Side-chain substitutions in a minibinder against a Streptomyces CGNR zinc finger protein

The site on this CGNR zinc finger domain-containing protein, from an unclassified Streptomyces, posed a problem of mixed chemistry. Its helices presented largely nonpolar surfaces, while neighbouring strands and loops added charged side chains and backbone groups able to form hydrogen bonds. A 69-residue helical minibinder had to accommodate both. All structures and binding effects described here were computed, and none was measured.

Target sequence: MLVARDISRPRLDESEAKDIWNWSRRLAPCFGPQDTTRRCETINALLADASSRPYISQHGGRAPHLHYSFPGAGPAAHIRAVTAAGLAYVVCFAAPERLGRCARAYCGLAFVDTSRNGRRAYCSVRCANNDAVARHREQRRRTTA

Starting binder sequence: MLSKQQKKIIKKLEKMLEKLKEEAEKADKKEIAKVRLKILQIRFYILEVLGAEGEEAENILEAAEEVMQ

Predicted starting complex, target first:
Amino acid sequence: MLVARDISRPRLDESEAKDIWNWSRRLAPCFGPQDTTRRCETINALLADASSRPYISQHGGRAPHLHYSFPGAGPAAHIRAVTAAGLAYVVCFAAPERLGRCARAYCGLAFVDTSRNGRRAYCSVRCANNDAVARHREQRRRTTA
Amino acid sequence: MLSKQQKKIIKKLEKMLEKLKEEAEKADKKEIAKVRLKILQIRFYILEVLGAEGEEAENILEAAEEVMQ
């Protein structure tokens, strides 16, 4: 079982929250239709920046071993690592198209498509329904003019 | 500085994330890929809430609740 490791979720302090939000703005360009090569280049840059430098750990009196992310590392470092790796997973093992943008214009929320067929156009059923209702109302206006 | 609204929503999203991690531990080969996508999606929504206020933050929560259905 290859579950993403989210060891613990300590309370975020204000400086870490700002850093994590800034990181989210760097993740956002990976979503939506785009050239695959450019998407991979963006993700590779994120992976490079998210990777902690490897170090040797001897916690618990155990033999030295190599770590890429300190088990006690702050929330921001952990989140950068798991989100960059998550994007790489989608591109390499699922489908790049699953990194979507909600088709409802005033929403535009970046989302990961979890549907069976990977062809979800909206971030939520509510956005899909609202868009359908708006189209129906527009059609009625045109026919009653 | 995080608002009371942002902190409340993040706590709800973190509970969803923990539930998905538990599901991933039980998931067979057919289910695990979808659970991983859901985990990644909830992680992104947590990040989005850090910069969201009012209706935008509530819309993110609603979208996350649909992932869990």
């Amino acid at each position: 079982m290859l579950v993403a490791r989210d060891i613990s979720r300590p309370r975020l302090d204000e400086s870490e929250a700002k850093d994590i939000w800034n990181w989210s703005r760097r993740l956002a360009p990976c979503f939506g239709p785009q050239d695959t090569t450019r998407r991979c280049e963006t993700i590779n840059a994120l992976l490079a920046d998210a990777s902690s430098r490897p170090y040797i750990s001897q916690h618990g009196g155990r033999a030295p071993h190599l770590h890429y992310s300190f088990p006690g590392a702050g929330p921001a470092a952990h989140i950068r690592a798991v989100t960059a790796a998550g994007l790489a997973y989608v591109v390499c093992f699922a489908a790049p198209e699953r990194l979507g943008r909600c088709a409802r214009a005033y929403c535009g929320l970046a989302f990961v498509d979890t549907s069976r067929n990977g062809r979800r156009a909206y971030c939520s059923v509510r956005c899909a329904n609202n868009d359908a209702v708006a189209r129906h109302r527009e059609q009625r206006r045109r026919t009653t003019a | 500085m995080l608002s009371k609204q942002q902190k409340k929503i993040i706590k709800k999203l973190e509970k969803m994330l923990e539930k998905l991690k538990e599901e991933a531990e039980k998931a067979d080969k057919k289910e695990i890929a979808k659970v991983r996508l859901k985990i990644l999606q909830i992680r992104f929504y947590i990040l989005e809430v850090l910069g969201a206020e009012g209706e935008e933050a509530e819309n993110i929560l609603e979208a996350a609740e649909e992932v869990m259905q």

Each design was made from, and compared with, the best design so far. Substitutions always refer to the binder.

Design 1 combined A33->I in helix 2 with A63->Q in helix 3, and the modelled interaction got stronger. The alanines had only grazed the target, whereas I33 packed on target A94 and Q63 on target S124. The pose shifted, and binder L37 gained contact with target V90. Longer side chains plausibly filled space at the interface, although neither could be credited alone. Both were carried forward.

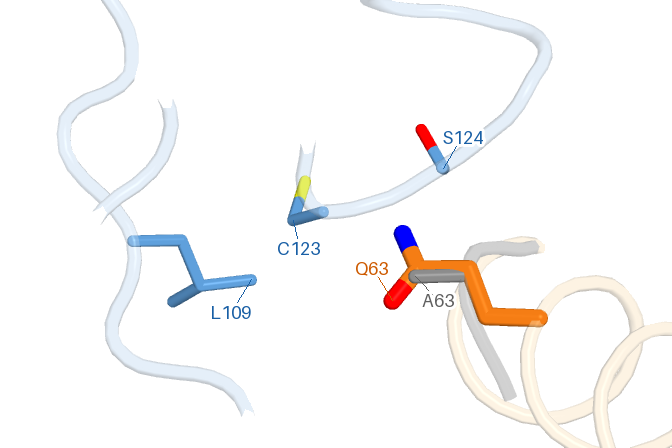
A63->Q near target L109, C123 and S124, with the old side chain gray, the new one orange and target residues blue. The close-ups each come from a single predicted structure, whose polar contacts are dashed; the discussion ignores those that don't recur across predictions.

Design 2, with E14->D in helix 1 and E55->Q in helix 3, left predicted affinity about the same. Binder position 14 had no steady target contact with either acid. Q55 gave up a salt bridge to target R126, which suggested that this charge pair contributed little. Neither substitution was kept.

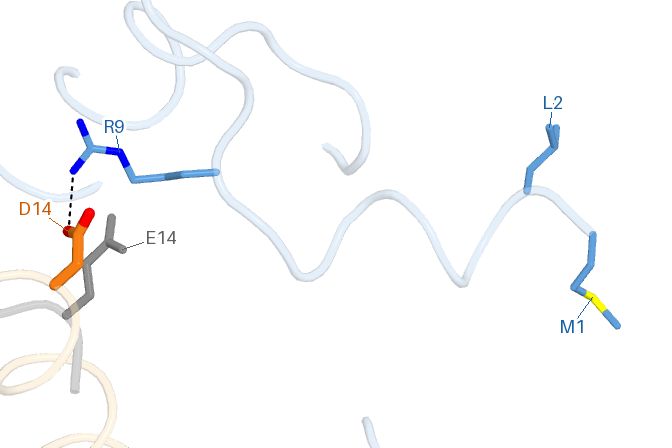
E14->D with target M1, L2 and R9.

Design 3 introduced I33->M and L40->Y, both in helix 2, and came out far behind in the prediction. M33 still packed on target A94. L40 had lain against target G86, L87 and V112, but tyrosine kept only G86 and reached Y89 as the pose shifted. Glycine lets a partner approach a helix closely, and the ring may have been too large for that fit.

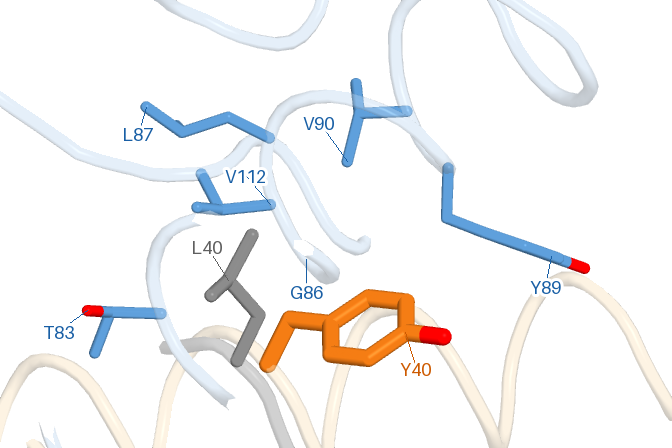
L40->Y with target G86, L87, Y89 and V112.

In design 4, R36->W and L40->Q in helix 2 made predicted affinity fall sharply. W36 lost the packing that arginine had made on target Y89, and Q40 retained G86 but neither L87 nor V112. A polar amide was probably ill suited to this nonpolar patch, though the loss at position 36 could also have mattered.

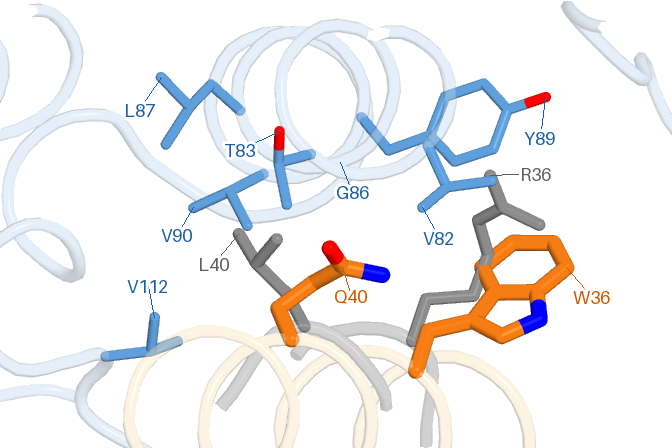
L40->Q and R36->W with target G86, L87, Y89 and V112.

Design 5 carried K34->Q and F44->M in helix 2 and came out ahead in the prediction. K34 had scarcely reached target T114, whereas Q34 hydrogen-bonded to its backbone. M44 packed on target L27 and F31 as phenylalanine had, perhaps fitting more easily because of its flexibility. In helix 1, binder I10 also gained packing on target I7 and S8, while binder E14 came near the like-charged target D6. The separate contributions were unresolved, and this became the best design so far.

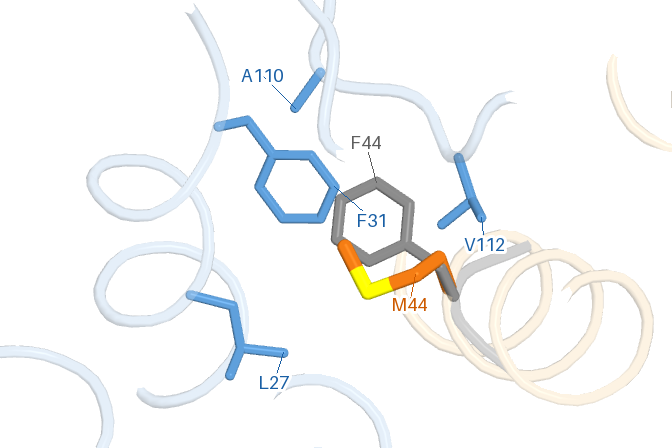
F44->M with target L27, F31, A110 and V112.

The substitutions of design 6, E14->H and R36->H, were predicted to be tolerated. H14 packed on target D6 and S8, removing the acid pairing but also the hydrogen bond from E14 to the backbone of target I7, effects that may have cancelled. H36 preserved packing on target Y89, so arginine did not seem essential there. The pair was not retained.

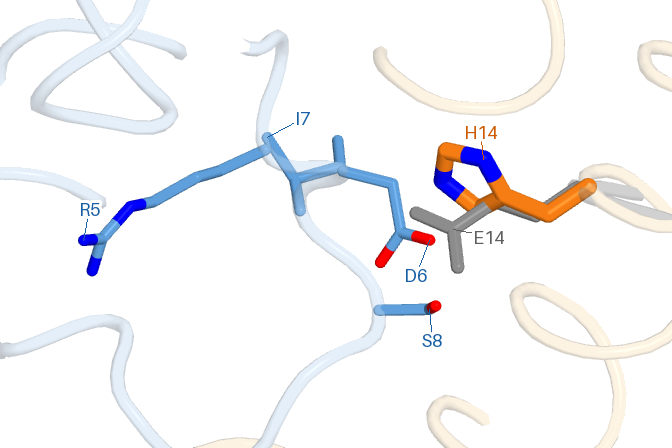
E14->H with target D6, I7 and S8.

With R36->E and R43->I in helix 2, design 7 had a weaker modelled interaction. E36 still packed on target Y89, but I43 only brushed target V82 and T83, where R43 had packed on V82. The shorter, branched side chain may have lacked the necessary reach, although the charge reversal at position 36 was another possible cause.

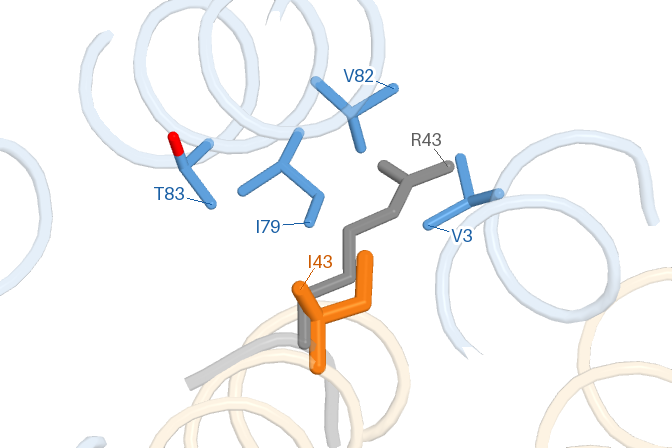
R43->I with target I79, V82 and T83.

Design 8 paired the reversion Q34->K with Q41->E in helix 2, and predicted affinity dropped steeply. The hydrogen bonds from Q34 to the backbone of target T114 and from Q41 to that of target V112 both disappeared, and the pose moved. E41 still packed on V112 and formed a salt bridge with target R120, which evidently did not compensate. Unlike glutamine, glutamate cannot donate a hydrogen bond to a backbone carbonyl, a likely source of the penalty.

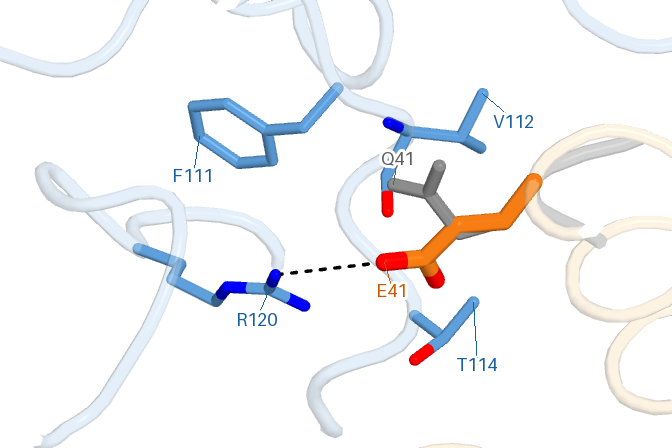
Q41->E with target V112, T114 and R120.

In design 9, K7->E in helix 1 and the reversion Q63->A made no appreciable difference to the prediction. Binder position 7 lost a marginal contact with target S8, and A63 only skimmed target S124. The packing of Q63 therefore appeared dispensable, hinting that I33 had mattered more in design 1. The best design so far was unchanged.

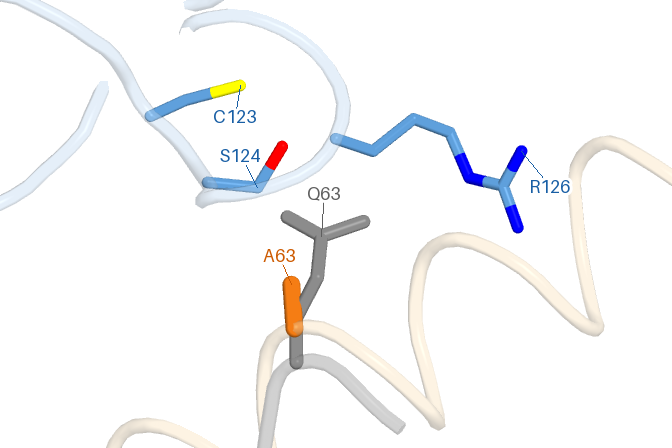
Q63->A with target C123, S124 and R126.

Design 10, bearing L40->V and E48->D in helix 2, came out level in the prediction. V40 kept target G86 and exchanged L87 and V112 for V90, while binder M44 picked up target T83 and L87. A smaller aliphatic residue thus seemed acceptable, perhaps because its neighbour took over some packing. D48 lost only a faint contact with target A110. Neither substitution was adopted.

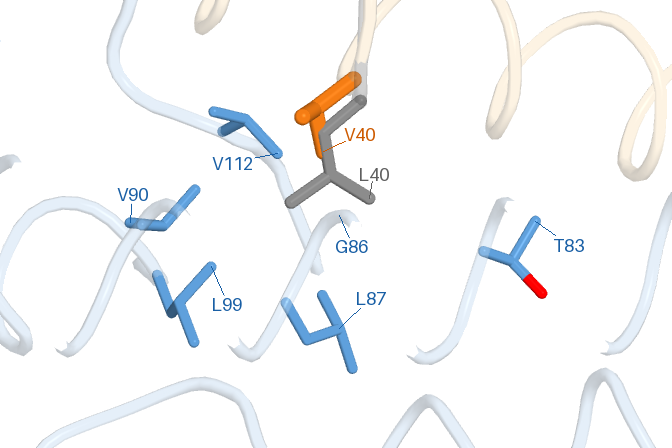
L40->V with target G86, L87, V90 and V112.

For design 11, E14->A and L40->W were predicted to be severely damaging. No reliable pose emerged, so new contacts could not be assigned. Alanine could not make the side-chain interactions of E14 with target D6 and I7, but aspartate and histidine had been tolerated there. Crowding of target G86, L87 and V112 by the large indole was the likelier explanation.

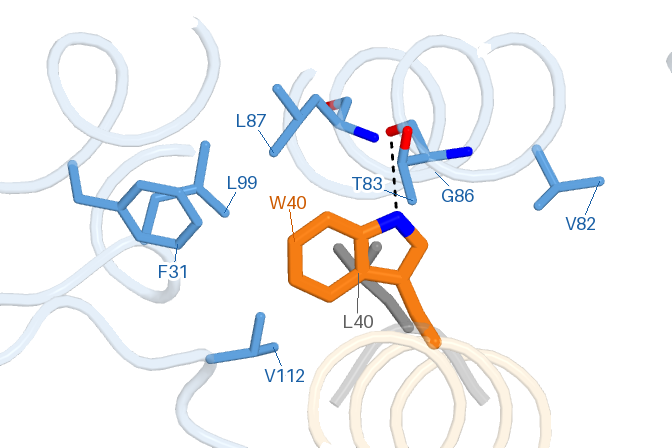
L40->W with target G86, L87 and V112.

Design 12 contained Q34->L and L47->Y in helix 2, and its predicted affinity fell. L34 packed on target R116 but could not replace the hydrogen bond to T114. Y47 kept the contacts of leucine with target S24 and I79 and added target L2, I20 and T83, while binder I10 lost target I7 and S8. The wider contact at position 47 may have been outweighed by these losses or reflected crowding.

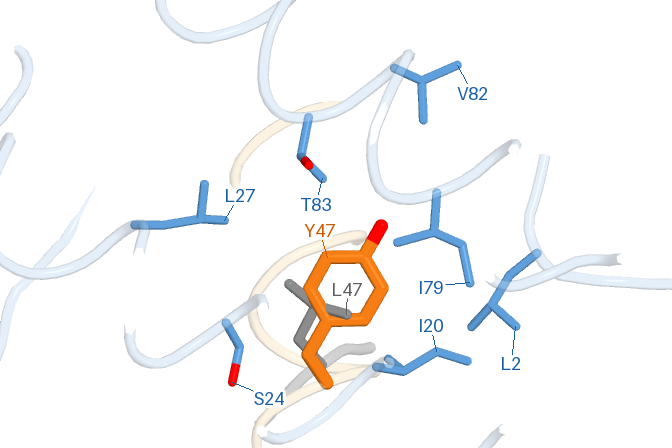
L47->Y with target L2, I20, S24, I79 and T83.

The modelled interaction weakened in design 13, which had I33->V and L37->F in helix 2. The shorter V33 was only loosely in touch with target A94. F37 kept the leucine's partners, target V90, R98, V112 and T114, and added A94, while binder M44 lost target L27. The ring may have disturbed packing along the helix, and new salt bridges from binder K21 and R43 to target D6 did not offset the losses.

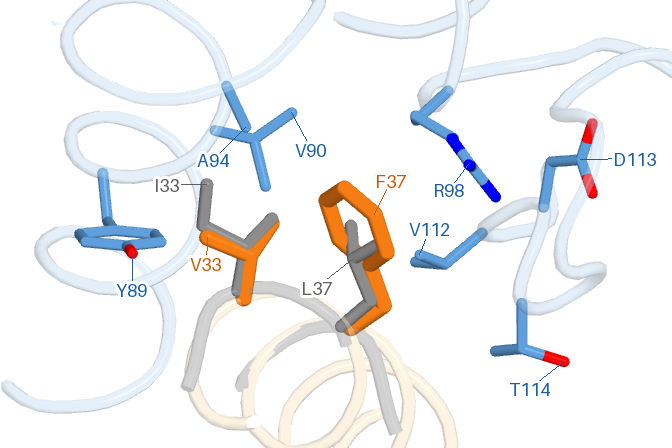
L37->F and I33->V with target V90, A94, R98, V112 and T114.

Design 14 joined E14->K to R36->L and finished far behind in the prediction. Lysine might have been expected to pair with target D6, but it made no steady contact, and the hydrogen bond to target I7 was gone. L36 still packed on target Y89. The pose shifted and binder I10 and I46 both left I7, although the contacts did not reveal which substitution was responsible.

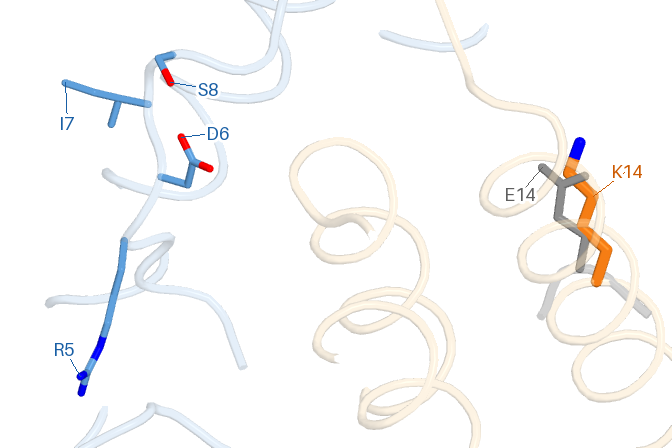
E14->K with target R5, D6, I7 and S8.

Predicted affinity held steady in design 15, with L2->V in the N-terminal loop and E25->M in helix 1. Binder position 2 traded slight contacts with target I7 and L12 for one with A17. M25 gave up the salt bridge and most packing with target R62, suggesting that both positions were peripheral. The substitutions were not kept.

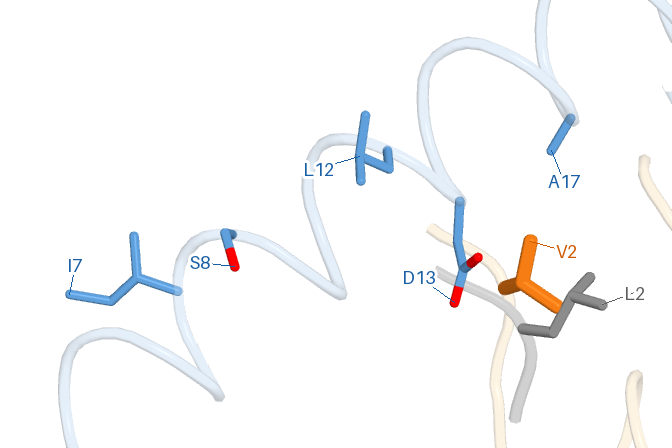
L2->V with target I7, L12 and A17.

In design 16, E25->I and Y45->H, the latter in helix 2, were predicted to be neutral. I25 lost target R62 altogether, and H45 lost the tyrosine's slight contact with target C123. The R62 salt bridge again appeared expendable, possibly because water competes well for such charges. The best design so far remained in place.

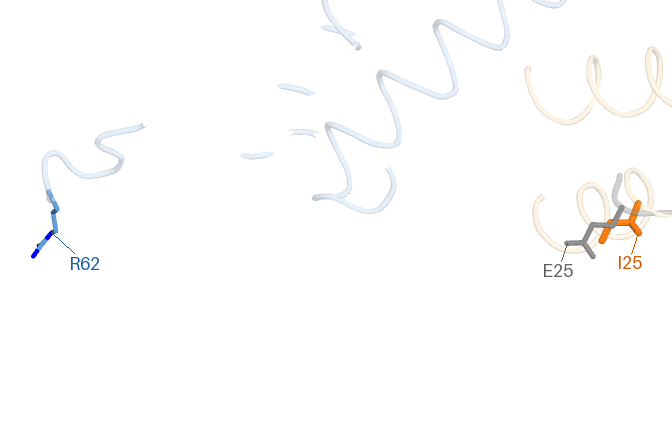
E25->I with target R62.

Design 17 combined L40->Y with E66->K in helix 3, and the modelled interaction became much weaker. Here Y40 kept target G86, L87 and V112 and added packing and a backbone hydrogen bond at T83, so its own contacts did not explain the decline. K66 lost packing on target V125 and placed a positive charge in a region bearing target R120 and R126. Either substitution could have contributed, though both designs containing Y40 had now fared poorly.

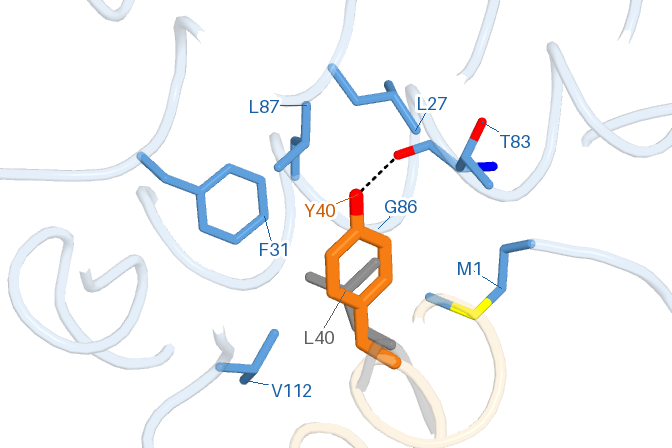
L40->Y with target T83, G86, L87 and V112.

The best design overall was design 5, which carried A33->I, K34->Q, F44->M and A63->Q. It came out far ahead of the start in the prediction, with a confidently modelled interface.

Final binder sequence: MLSKQQKKIIKKLEKMLEKLKEEAEKADKKEIIQVRLKILQIRMYILEVLGAEGEEAENILEQAEEVMQ

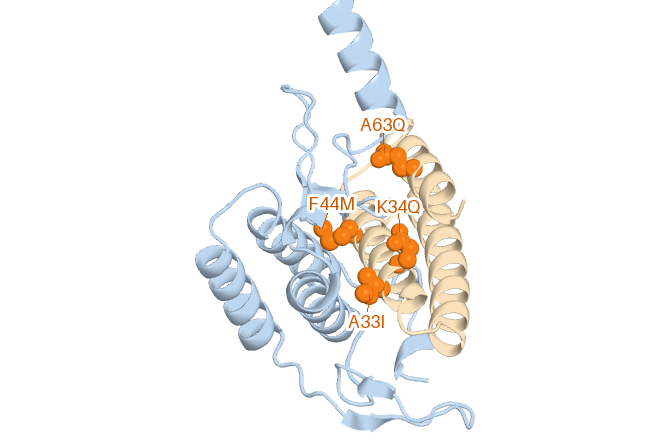
The final complex, with the target pale blue, the binder pale orange and side chains that differ from the start as orange spheres.

Taken together, the predictions favored an interface carried by binder helix 2, with the caveat that substitutions always came in pairs. The clearest preference was for a modest aliphatic residue, leucine or valine, at position 40 against target G86. Around it, the favored side chains were isoleucine at 33 against target A94, leucine at 37 against V90 and V112, methionine at 44 against L27 and F31, and leucine at 47 against S24 and I79. Glutamines at 34 and 41 supplied hydrogen bonds to the target backbone at T114 and V112, and arginine at 43 reached V82.

The predictions argued for avoiding aromatic or polar residues at binder position 40 and, less firmly, rings at 37 and 47, loss of either glutamine, and lysine at 14 or 66. Positions 2, 7, 25, 45, 48, 55 and 63 accepted the substitutions tried. Overall, well-fitted nonpolar packing and hydrogen bonds to the backbone were favored over added bulk or salt bridges.